# Fitting a minibinder to a charged site on an FMN-binding protein

A surface crowded with charged and polar side chains is already well served by water, so a binder must repay the cost of displacing that water. This site on an FMN-binding protein from Verrucomicrobium poses that problem: arginines and a lysine lie among acids, amides and scattered nonpolar groups.

Target sequence: MTVRFIASVASLPVAPLVCHAEVFLSLEQAQRLIFPGETLTESSVTLTERQKRQVEHASGVKVKDRHVRAWRTAGGGVFFLDTVTGKHEEITYACGIASSGQVKQIEVMKYREAYGQQVRNASWRKQFVGATVDSDLTVGGDIRHLSGATFSCSSITAGMRRLLHTHAVAFSNPSPLPATAFTVC

Starting minibinder, 88 residues: NELKRRLRELIENELQPVKAFKEALFEFIANIPKYGEAGRKNRPGGEETPGDKIENILDQYVRPQVLVLIEFAEKLEAILKAMAAELQ

Predicted structure:
Amino acid sequence: MTVRFIASVASLPVAPLVCHAEVFLSLEQAQRLIFPGETLTESSVTLTERQKRQVEHASGVKVKDRHVRAWRTAGGGVFFLDTVTGKHEEITYACGIASSGQVKQIEVMKYREAYGQQVRNASWRKQFVGATVDSDLTVGGDIRHLSGATFSCSSITAGMRRLLHTHAVAFSNPSPLPATAFTVC
Amino acid sequence: NELKRRLRELIENELQPVKAFKEALFEFIANIPKYGEAGRKNRPGGEETPGDKIENILDQYVRPQVLVLIEFAEKLEAILKAMAAELQ
């Protein structure tokens, strides 16, 4: 009987199979955490200059790169892979936005700053769940400060405003697949 | 044909504990937030509670390892299903 097998497998040493330094979650791991059980299809876009200006105006955040790394689910969810700069170094994080336009979750995947890793705390990240384009998303307002992580909190929070408006401008529409639907050679 | 059916049944019976293991791992991940929720019930407010600290540790250090185990279980499940399909 296999009950002992399950207990034996569950007791396997869970040694760190992932490097402790800078990378905490792979892309695939972040995708599975945010959209569990769902298949994601790469749907990256490059914002037009007009779309970039729309996002900047609406979010109050500069769009440094018009290329948006994104994946879609069949249910209308969008997974974003994004990078912001903390004080001096990059922070790579993922954000899932549901078809409703609400943030489903964020995950910090890579962190290169010496300090401020508390932004990884689930207790802090939860504050973004349910956020929309109508949310203030300001540190010290609806988003709590983390002592010793001011730049990282501010950068991620600004990035979230940018991503929500990017979603509204470029991803609220159905998937752009019209050419493959009825194009017959 | 009777031998193929019995071998298929044996392989399919080995699928059950693998599926149960995978389900338990997903349930564990889904329950991590409850540690923070329980702590806040005892100490409502803005400060990090002992329950928040437990949730953060599980979320940051244990959850990634559980995801690796889920990946292994999924690969094993796929292998067993492929073996059963060869015996139909």
């Amino acid at each position: 009987m296999t009950v002992r097998f399950i207990a034996s497998v569950a007791s396997l040493p869970v040694a760190p199979l992932v490097c402790h330094a800078e990378v905490f979650l792979s892309l695939e791991q972040a995708q599975r955490l945010i959209f569990p059980g769902e298949t994601l299809t790469e749907s990256s876009v490059t914002l037009t200059e007009r779309q970039k200006r729309q996002v900047e105006h609406a979010s109050g955040v500069k769009v440094k790169d018009r290329h948006v790394r994104a994946w879609r689910t069949a249910g209308g969810g969008v997974f974003f892979l994004d990078t912001v700069t903390g004080k001096h170094e990059e922070i790579t994080y993922a954000c899932g936005i549901a078809s409703s336009g609400q943030v489903k979750q964020i995950e910090v995947m890579k962190y290169r700053e010496a300090y401020g890793q508390q932004v990884r705390n689930a207790s802090w990240r939860k504050q973004f769940v349910g956020a929309t384009v109508d949310s203030d998303l300001t540190v010290g307002g609806d988003i709590r400060h983390l002592s010793g992580a001011t730049f990282s909190c501010s950068s991620i929070t600004a990035g979230m405003r940018r991503l929500l408006h990017t979603h509204a401008v470029a991803f609220s529409n159905p998937s752009p697949l019209p050419a493959t639907a009825f194009t017959v050679c | 044909n009777e031998l193929k059916r019995r071998l298929r049944e044996l392989i399919e019976n080995e699928l059950q504990p693998v599926k149960a293991f995978k389900e338990a791992l997903f349930e564990f991940i889904a329950n991590i937030p409850k540690y923070g929720e329980a702590g806040r019930k005892n100490r409502p407010g803005g400060e990090e509670t002992p329950g928040d600290k437990i949730e953060n540790i599980l979320d940051q250090y244990v959850r990634p390892q559980v995801l690796v185990l889920i990946e292994f279980a999924e690969k094993l499940e796929a292998i067993l299903k492929a073996m059963a399909a060869e015996l139909q």

Every structure and outcome here is computed, so the verdicts reflect predicted interfaces and not measured affinities. Each variant is made from, and compared with, the best design so far, called the parent. Target residues are always labelled as such; all others belong to the binder.

## Variant 1

Q: Pro17 in helix 1 rests on target Thr2, and loop residue Gly46 grazes target Arg144. Gln60 in helix 2 lies against target Arg120 and hydrogen-bonds to it and to target Asn121. Would p.Pro17Asn + p.Gly46Trp + p.Gln60Asp be expected to bind less well than the parent?

A: Yes, weaker binding is predicted, and the parent stays. The variant cannot be placed reliably on the target. A short aspartate may cover target Arg120 poorly, but the replacements cannot be judged separately.

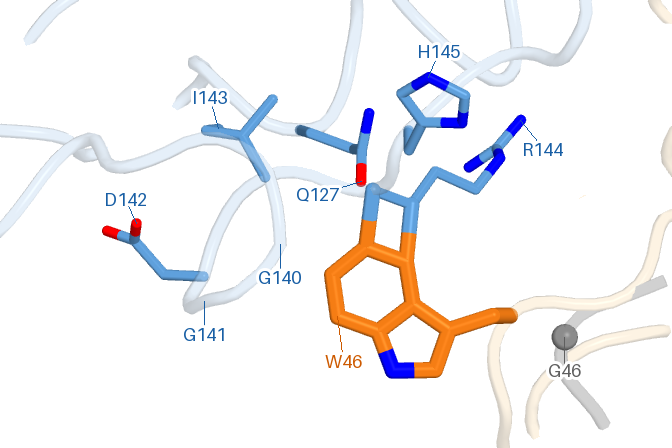
The p.Gly46Trp site, with the old residue gray, the new one orange and target residues, including Asp142 and Arg144, blue. Dashes in these pictures mark polar contacts in a single prediction; the text counts only contacts that most of the models share.

## Variant 2

Q: Asp59 in helix 2 touches target Ala122 and forms a salt bridge with target Arg125. Would p.Asp59Val be expected to raise or lower binding?

A: It is predicted to lower it, and by a lot. No dependable complex emerges, and the replacement is dropped. Valine cannot pair with arginine, which suggests that the carboxylate is an important anchor.

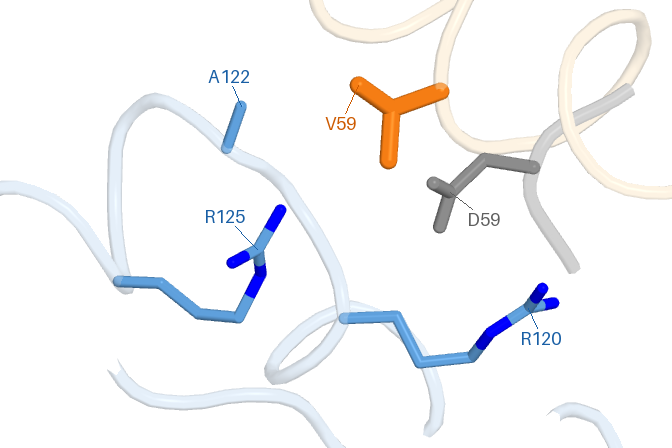
The p.Asp59Val site with target Arg120, Ala122 and Arg125.

## Variant 3

Q: Glu55 in helix 2 sits against target Ala122 and pairs with target Lys126. Could you assess whether p.Glu55Arg is predicted to make a better or a worse binder?

A: A far worse binder, by prediction, so the parent stands. The binding geometry becomes uncertain. Reversing the charge probably turns attraction to the lysine into repulsion.

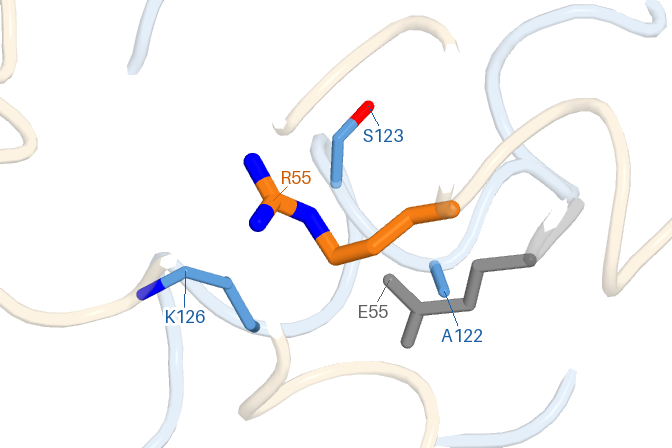
The p.Glu55Arg site with target Ala122, Ser123 and Lys126.

## Variant 4

Q: Glu48 in the loop brushes target Asn121 and Ser123, while Pro64 in helix 2 contacts target Leu25. Any predicted binding penalty from p.Glu48Leu + p.Pro64Trp?

A: Yes, a penalty is predicted, and neither replacement is kept. With no trustworthy placement, the cause stays open: tryptophan may crowd the interface, or the loop may miss its acid.

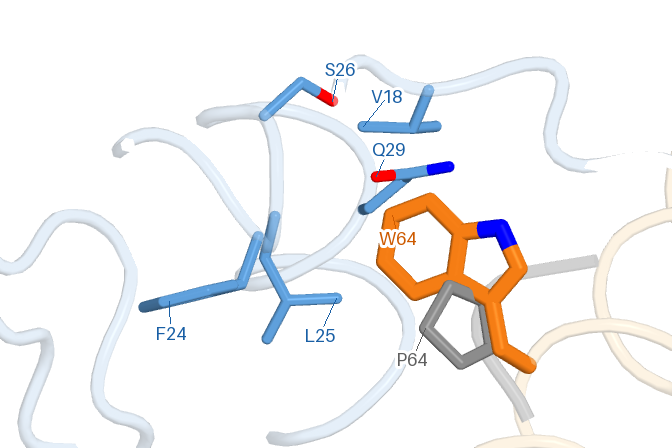
The p.Pro64Trp site with target Phe24, Leu25 and Gln29.

## Variant 5

Q: Glu74 in helix 2 forms a salt bridge with target Arg32. Assess whether p.Glu74Asp damages modelled binding.

A: It doesn't; predicted binding improves, and this variant becomes the parent. Asp74 keeps the bridge, while Pro64 loses contact with target Leu25. A side chain shorter by one methylene may hold the charge in a better position with less flexibility, although the contacts alone do not explain the gain.

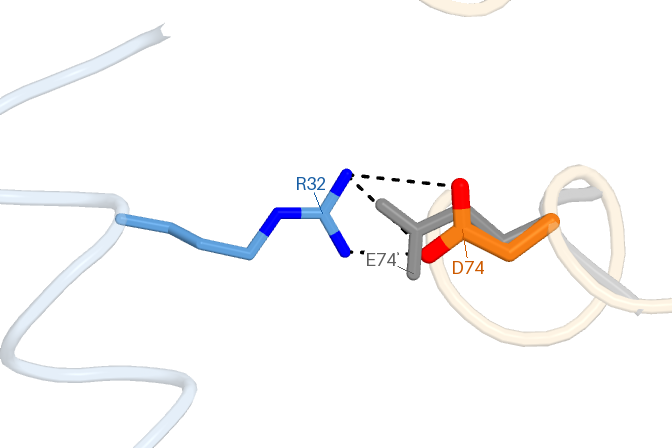
The p.Glu74Asp site with target Arg32.

## Variant 6

Q: Gly46 skims target Arg144, Glu55 meets target Ala122 and Lys126, and Leu67 in helix 2 nestles against target Gln29 and Leu33. Report the expected outcome of p.Gly46Asp + p.Glu55Tyr + p.Leu67Asn.

A: Binding is expected to be severely impaired, and the variant is discarded. Its contacts cannot be assigned with confidence. Removing both the charge at 55 and the nonpolar surface at 67 is a plausible cause.

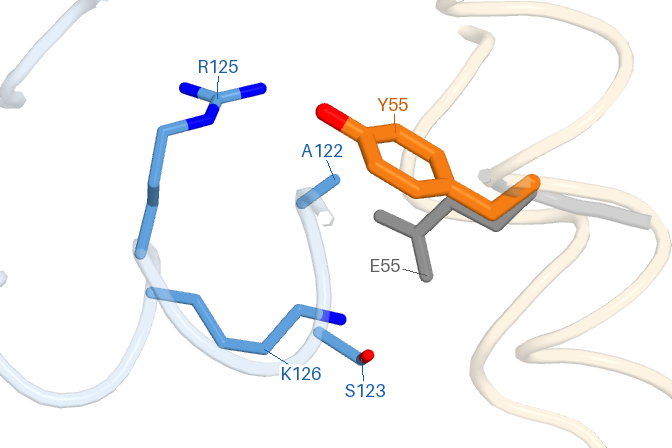
The p.Glu55Tyr site with target Ala122, Arg125 and Lys126.

## Variant 7

Q: Ile57 in helix 2 has no lasting target contact; Gln60 leans on target Arg120 and hydrogen-bonds to target Asn121. Would p.Ile57Tyr + p.Gln60Leu be expected to bind less well than the parent?

A: No; better binding is predicted, and both replacements carry forward. The binder repositions, with Leu60 still against target Arg120 but without the hydrogen bond. Leucine may suit the arginine's hydrocarbon stem. Tyr57 finds no regular partner on the target but could act indirectly, so neither replacement earns sole credit.

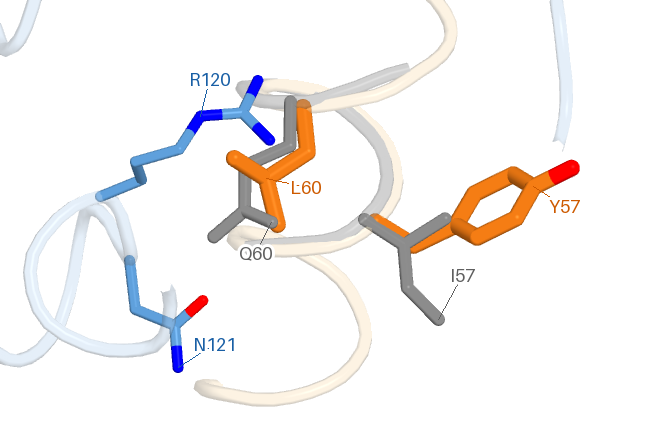
The p.Ile57Tyr + p.Gln60Leu sites with target Arg120 and Asn121.

## Variant 8

Q: Asp59 still touches target Ala122 and pairs with target Arg125. Relative to the parent, would p.Asp59Lys be expected to raise or lower binding?

A: It is expected to lower it sharply, so Asp59 stays. No convincing bound arrangement is found. Lysine would face another positive charge, and since neutral valine also fares badly, losing the acid may be enough to explain the result.

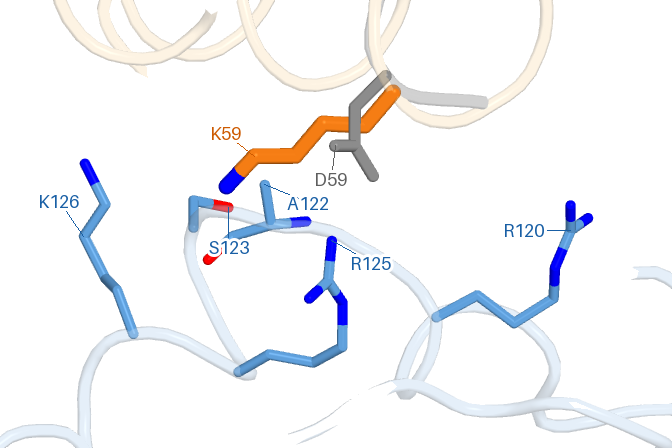
The p.Asp59Lys site with target Arg120, Ala122 and Arg125.

## Variant 9

Q: Glu14 in helix 1 touches and hydrogen-bonds to target Thr2, Tyr61 in helix 2 lacks a consistent target contact, and Asp74 pairs with target Arg32. Is p.Glu14Gln + p.Tyr61Ile + p.Asp74Glu expected to make a better or a worse binder?

A: A much worse one is predicted, and the parent is retained. Gln14 lets go of target Thr2, while Glu74 keeps its bridge. Elsewhere, Phe26 meets target Pro36, Asp52 pairs with target Lys126, and Glu71 pairs with target Arg32. Added contacts evidently need not mean improvement. Undoing the favorable shortening at 74 probably contributes to the loss.

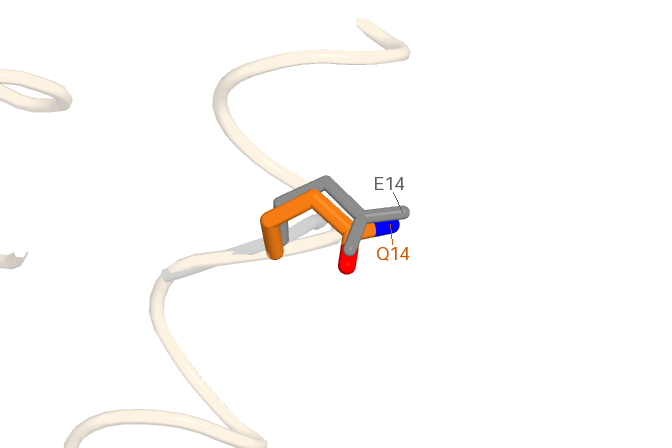
The p.Glu14Gln site, with no target residue near enough to draw.

## Variant 10

Q: Gln16 in helix 1 makes no persistent contact with the target. Any expected binding penalty from p.Gln16Ala?

A: None is predicted, and no bonus either, so the parent stays. The binder shifts, but Ala16 is no more engaged than glutamine, suggesting that this side chain contributes little.

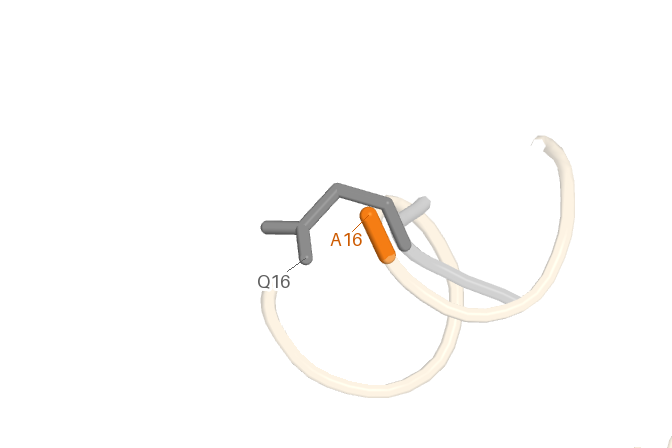
The p.Gln16Ala site, with no target residue in drawing range.

## Variant 11

Q: Gly46 lies at the edge of contact with target Arg144, and Tyr61 has no stable target partner. Assess whether p.Gly46Trp + p.Tyr61Val damages predicted binding.

A: It doesn't; modelled binding is about the same, and the parent is kept. The binder settles differently, with neither new residue holding onto the target. Both positions seem tolerant of these replacements, hinting that the loss in variant 1 comes from position 17 or 60.

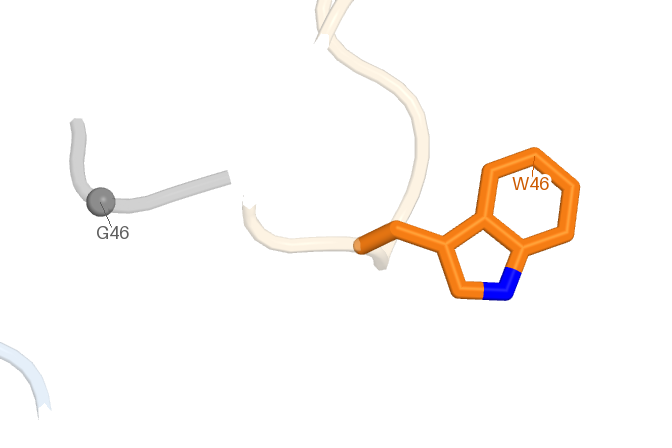
The p.Gly46Trp site, with no target residue close enough to show.

## Variant 12

Q: Gly46 grazes target Arg144, and Asp74 bridges to target Arg32. Report the expected outcome of p.Gly46Asn + p.Asp74Ala.

A: Expected binding falls far below the parent's, and the variant is dropped. In a shifted complex, Asn46 and Ala74 only brush their respective arginines. Glu71 now pairs with target Arg32 and Phe26 reaches target Pro36, apparently without compensating. Since position 46 accepts tryptophan in variant 11, the missing acid at 74 is the likelier cause.

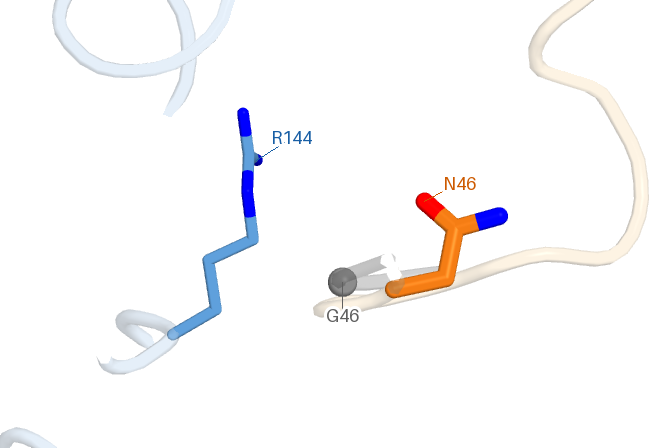
The p.Gly46Asn site with target Arg144.

## Variant 13

Q: Arg63 in helix 2 rests on target Leu33 and pairs with target Glu107, near the like charge of target Arg125. Tyr61 is unengaged, and Asp74 pairs with target Arg32. Would p.Tyr61Glu + p.Arg63Lys + p.Asp74Glu be expected to bind less well?

A: Yes, weaker binding is predicted, so the parent remains. Although the binder moves, Lys63 keeps the same neighbors and Glu61 stays unengaged. Glu74 bridges to and lies against target Arg32, and Phe26 meets target Pro36. These contacts do not explain the decline, though it fits a preference for aspartate at 74.

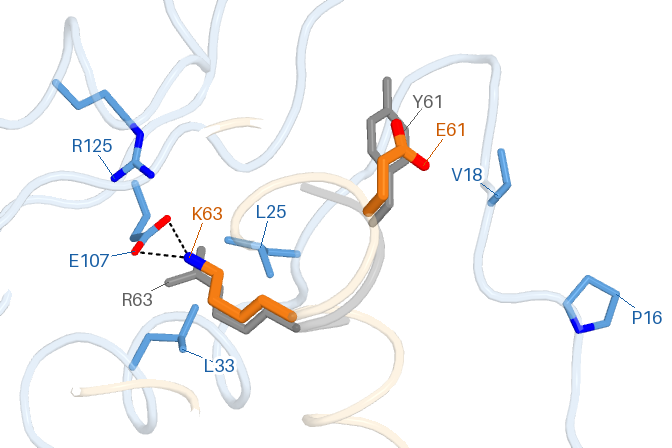
The p.Tyr61Glu + p.Arg63Lys sites with target Leu33, Glu107 and Arg125.

## Variant 14

Q: In the loop, Arg40 sits near the like charge of target Lys126, and Glu48 lightly touches target Asn121 and Ser123. Leu76 in helix 2 has no regular target contact. Would p.Arg40Lys + p.Glu48Asp + p.Leu76Ile be expected to raise or lower binding?

A: It is predicted to raise it, and this variant becomes the parent. As the binder resettles, Asp48 hydrogen-bonds to target Ser123 and forms a salt bridge with target Arg144. Lys40 merely skims target Gln127, and Ile76 remains unengaged. A better anchored loop and reduced repulsion could both help, but their shares cannot be separated.

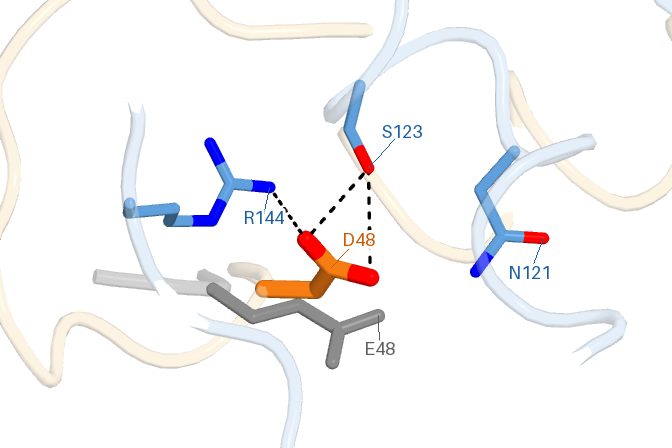
The p.Glu48Asp site with target Asn121, Ser123 and Arg144.

## Variant 15

Q: Phe21 in helix 1 touches target Ile6 and Val9 in the starting design but has no lasting target contact in the parent. Is p.Phe21Leu expected to make a better or a worse binder?

A: Neither; predicted binding stays comparable, and Phe21 is kept. Leu21 also lacks a steady partner, so the aromatic ring appears dispensable in this arrangement.

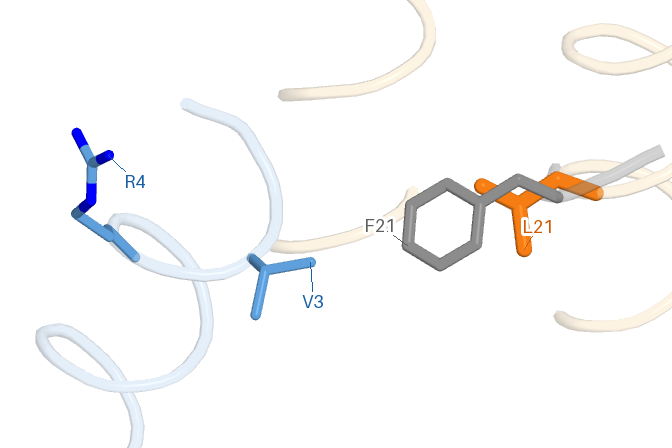
The p.Phe21Leu site with target Val3 and Arg4.

## Variant 16

Q: Loop residue Pro44 brushes target Gly141 and Arg144, Glu55 engages target Ala122 and Lys126, and Leu67 covers target Gln29 and Leu33. Any expected binding penalty from p.Pro44Gln + p.Glu55Trp + p.Leu67Gln?

A: Yes, a large predicted penalty, and the parent stands. The binder shifts, Gln44 disengages, and Gln67 retains only target Leu33. Trp55 lies across target Ala122, Ser123 and Lys126 but cannot form a salt bridge. Bulk seems a poor substitute for charge, although the other replacements may share the blame.

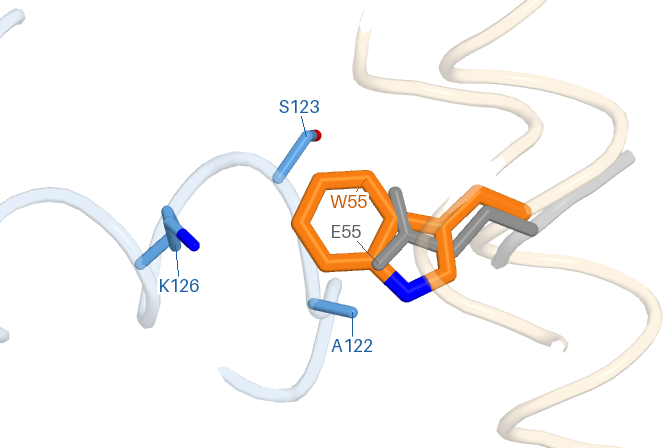
The p.Glu55Trp site with target Ala122, Ser123 and Lys126.

## Variant 17

Q: In helix 2, Asn56 sits against target Asn121 and hydrogen-bonds to the backbone of target Ala122 and Ser123, as well as that serine's side chain. Glu71 touches and hydrogen-bonds to target Gln29. Assess whether p.Asn56His + p.Glu71Asp damages predicted binding.

A: It does; computed binding suffers greatly, and neither replacement is adopted. No reliable complex is obtained. Histidine's ring probably cannot reproduce the small amide's hydrogen-bond geometry, and Asp71 may also fall short of its partner.

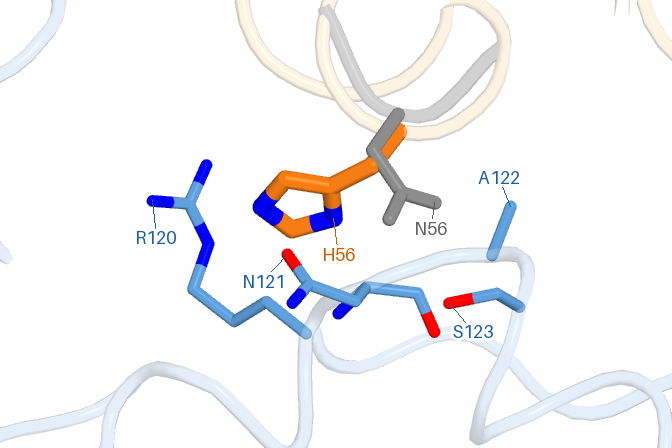
The p.Asn56His site with target Asn121, Ala122 and Ser123.

## Variant 18

Q: Asp74 holds its salt bridge with target Arg32. Report the expected outcome of p.Asp74Phe.

A: Binding is expected to be impaired relative to the parent, which is retained. The binder shifts and Phe74 lies against the arginine, a contact that apparently does not repay the lost charge pairing.

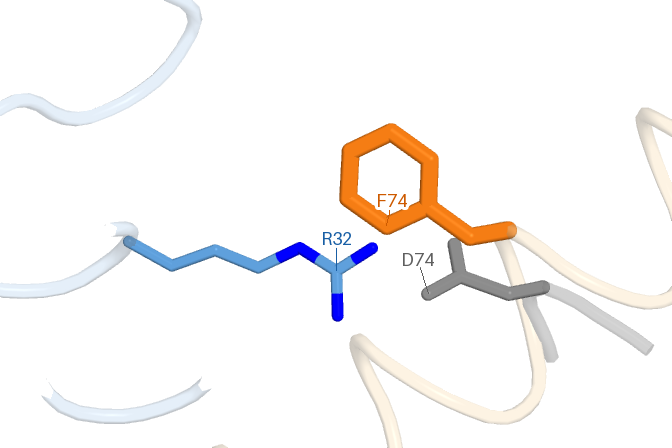
The p.Asp74Phe site with target Arg32.

## The resulting design

The best design overall is variant 14, which carries p.Arg40Lys + p.Glu48Asp + p.Ile57Tyr + p.Gln60Leu + p.Glu74Asp + p.Leu76Ile. It is predicted to bind far better than the starting design, with moderate confidence in the modelled interface.

Final sequence: NELKRRLRELIENELQPVKAFKEALFEFIANIPKYGEAGKKNRPGGEDTPGDKIENYLDLYVRPQVLVLIEFADKIEAILKAMAAELQ

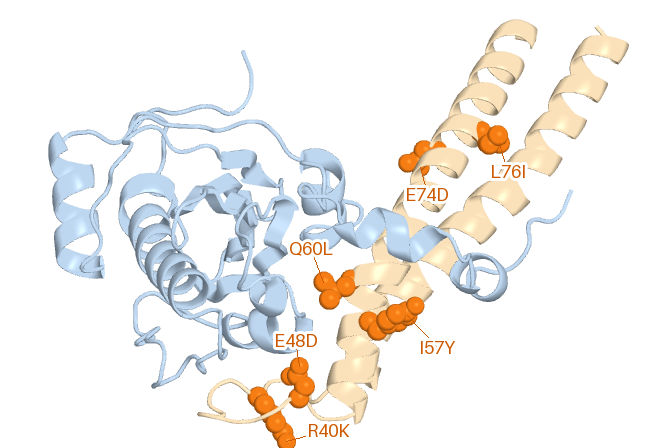
The whole final complex, with the target pale blue, the binder pale orange and side chains that differ from the start as orange spheres.

## What this target wants from a binder

The predictions favor acids along helix 2 that meet the target's positive charges: Glu55 for target Lys126, Asp59 for target Arg125, and Asp74 for target Arg32. Single replacements support each of these. At 74, length matters too, with aspartate preferred to glutamate.

On evidence from combined replacements, they also favor a small amide at 56 for the backbone of target Ala122 and Ser123, leucine at 60 against target Arg120, and leucine at 67 against target Gln29 and Leu33. Arg63 supplies a positive partner for target Glu107, Glu71 hydrogen-bonds to target Gln29, and Asp48 ties the loop to target Ser123 and Arg144.

Positions 16, 21, 46 and 61 appear to tolerate some change. The predictions disfavor removing or reversing the key negative charges, trading them for aromatic bulk and, less certainly, enlarging residue 56 or making residue 67 polar.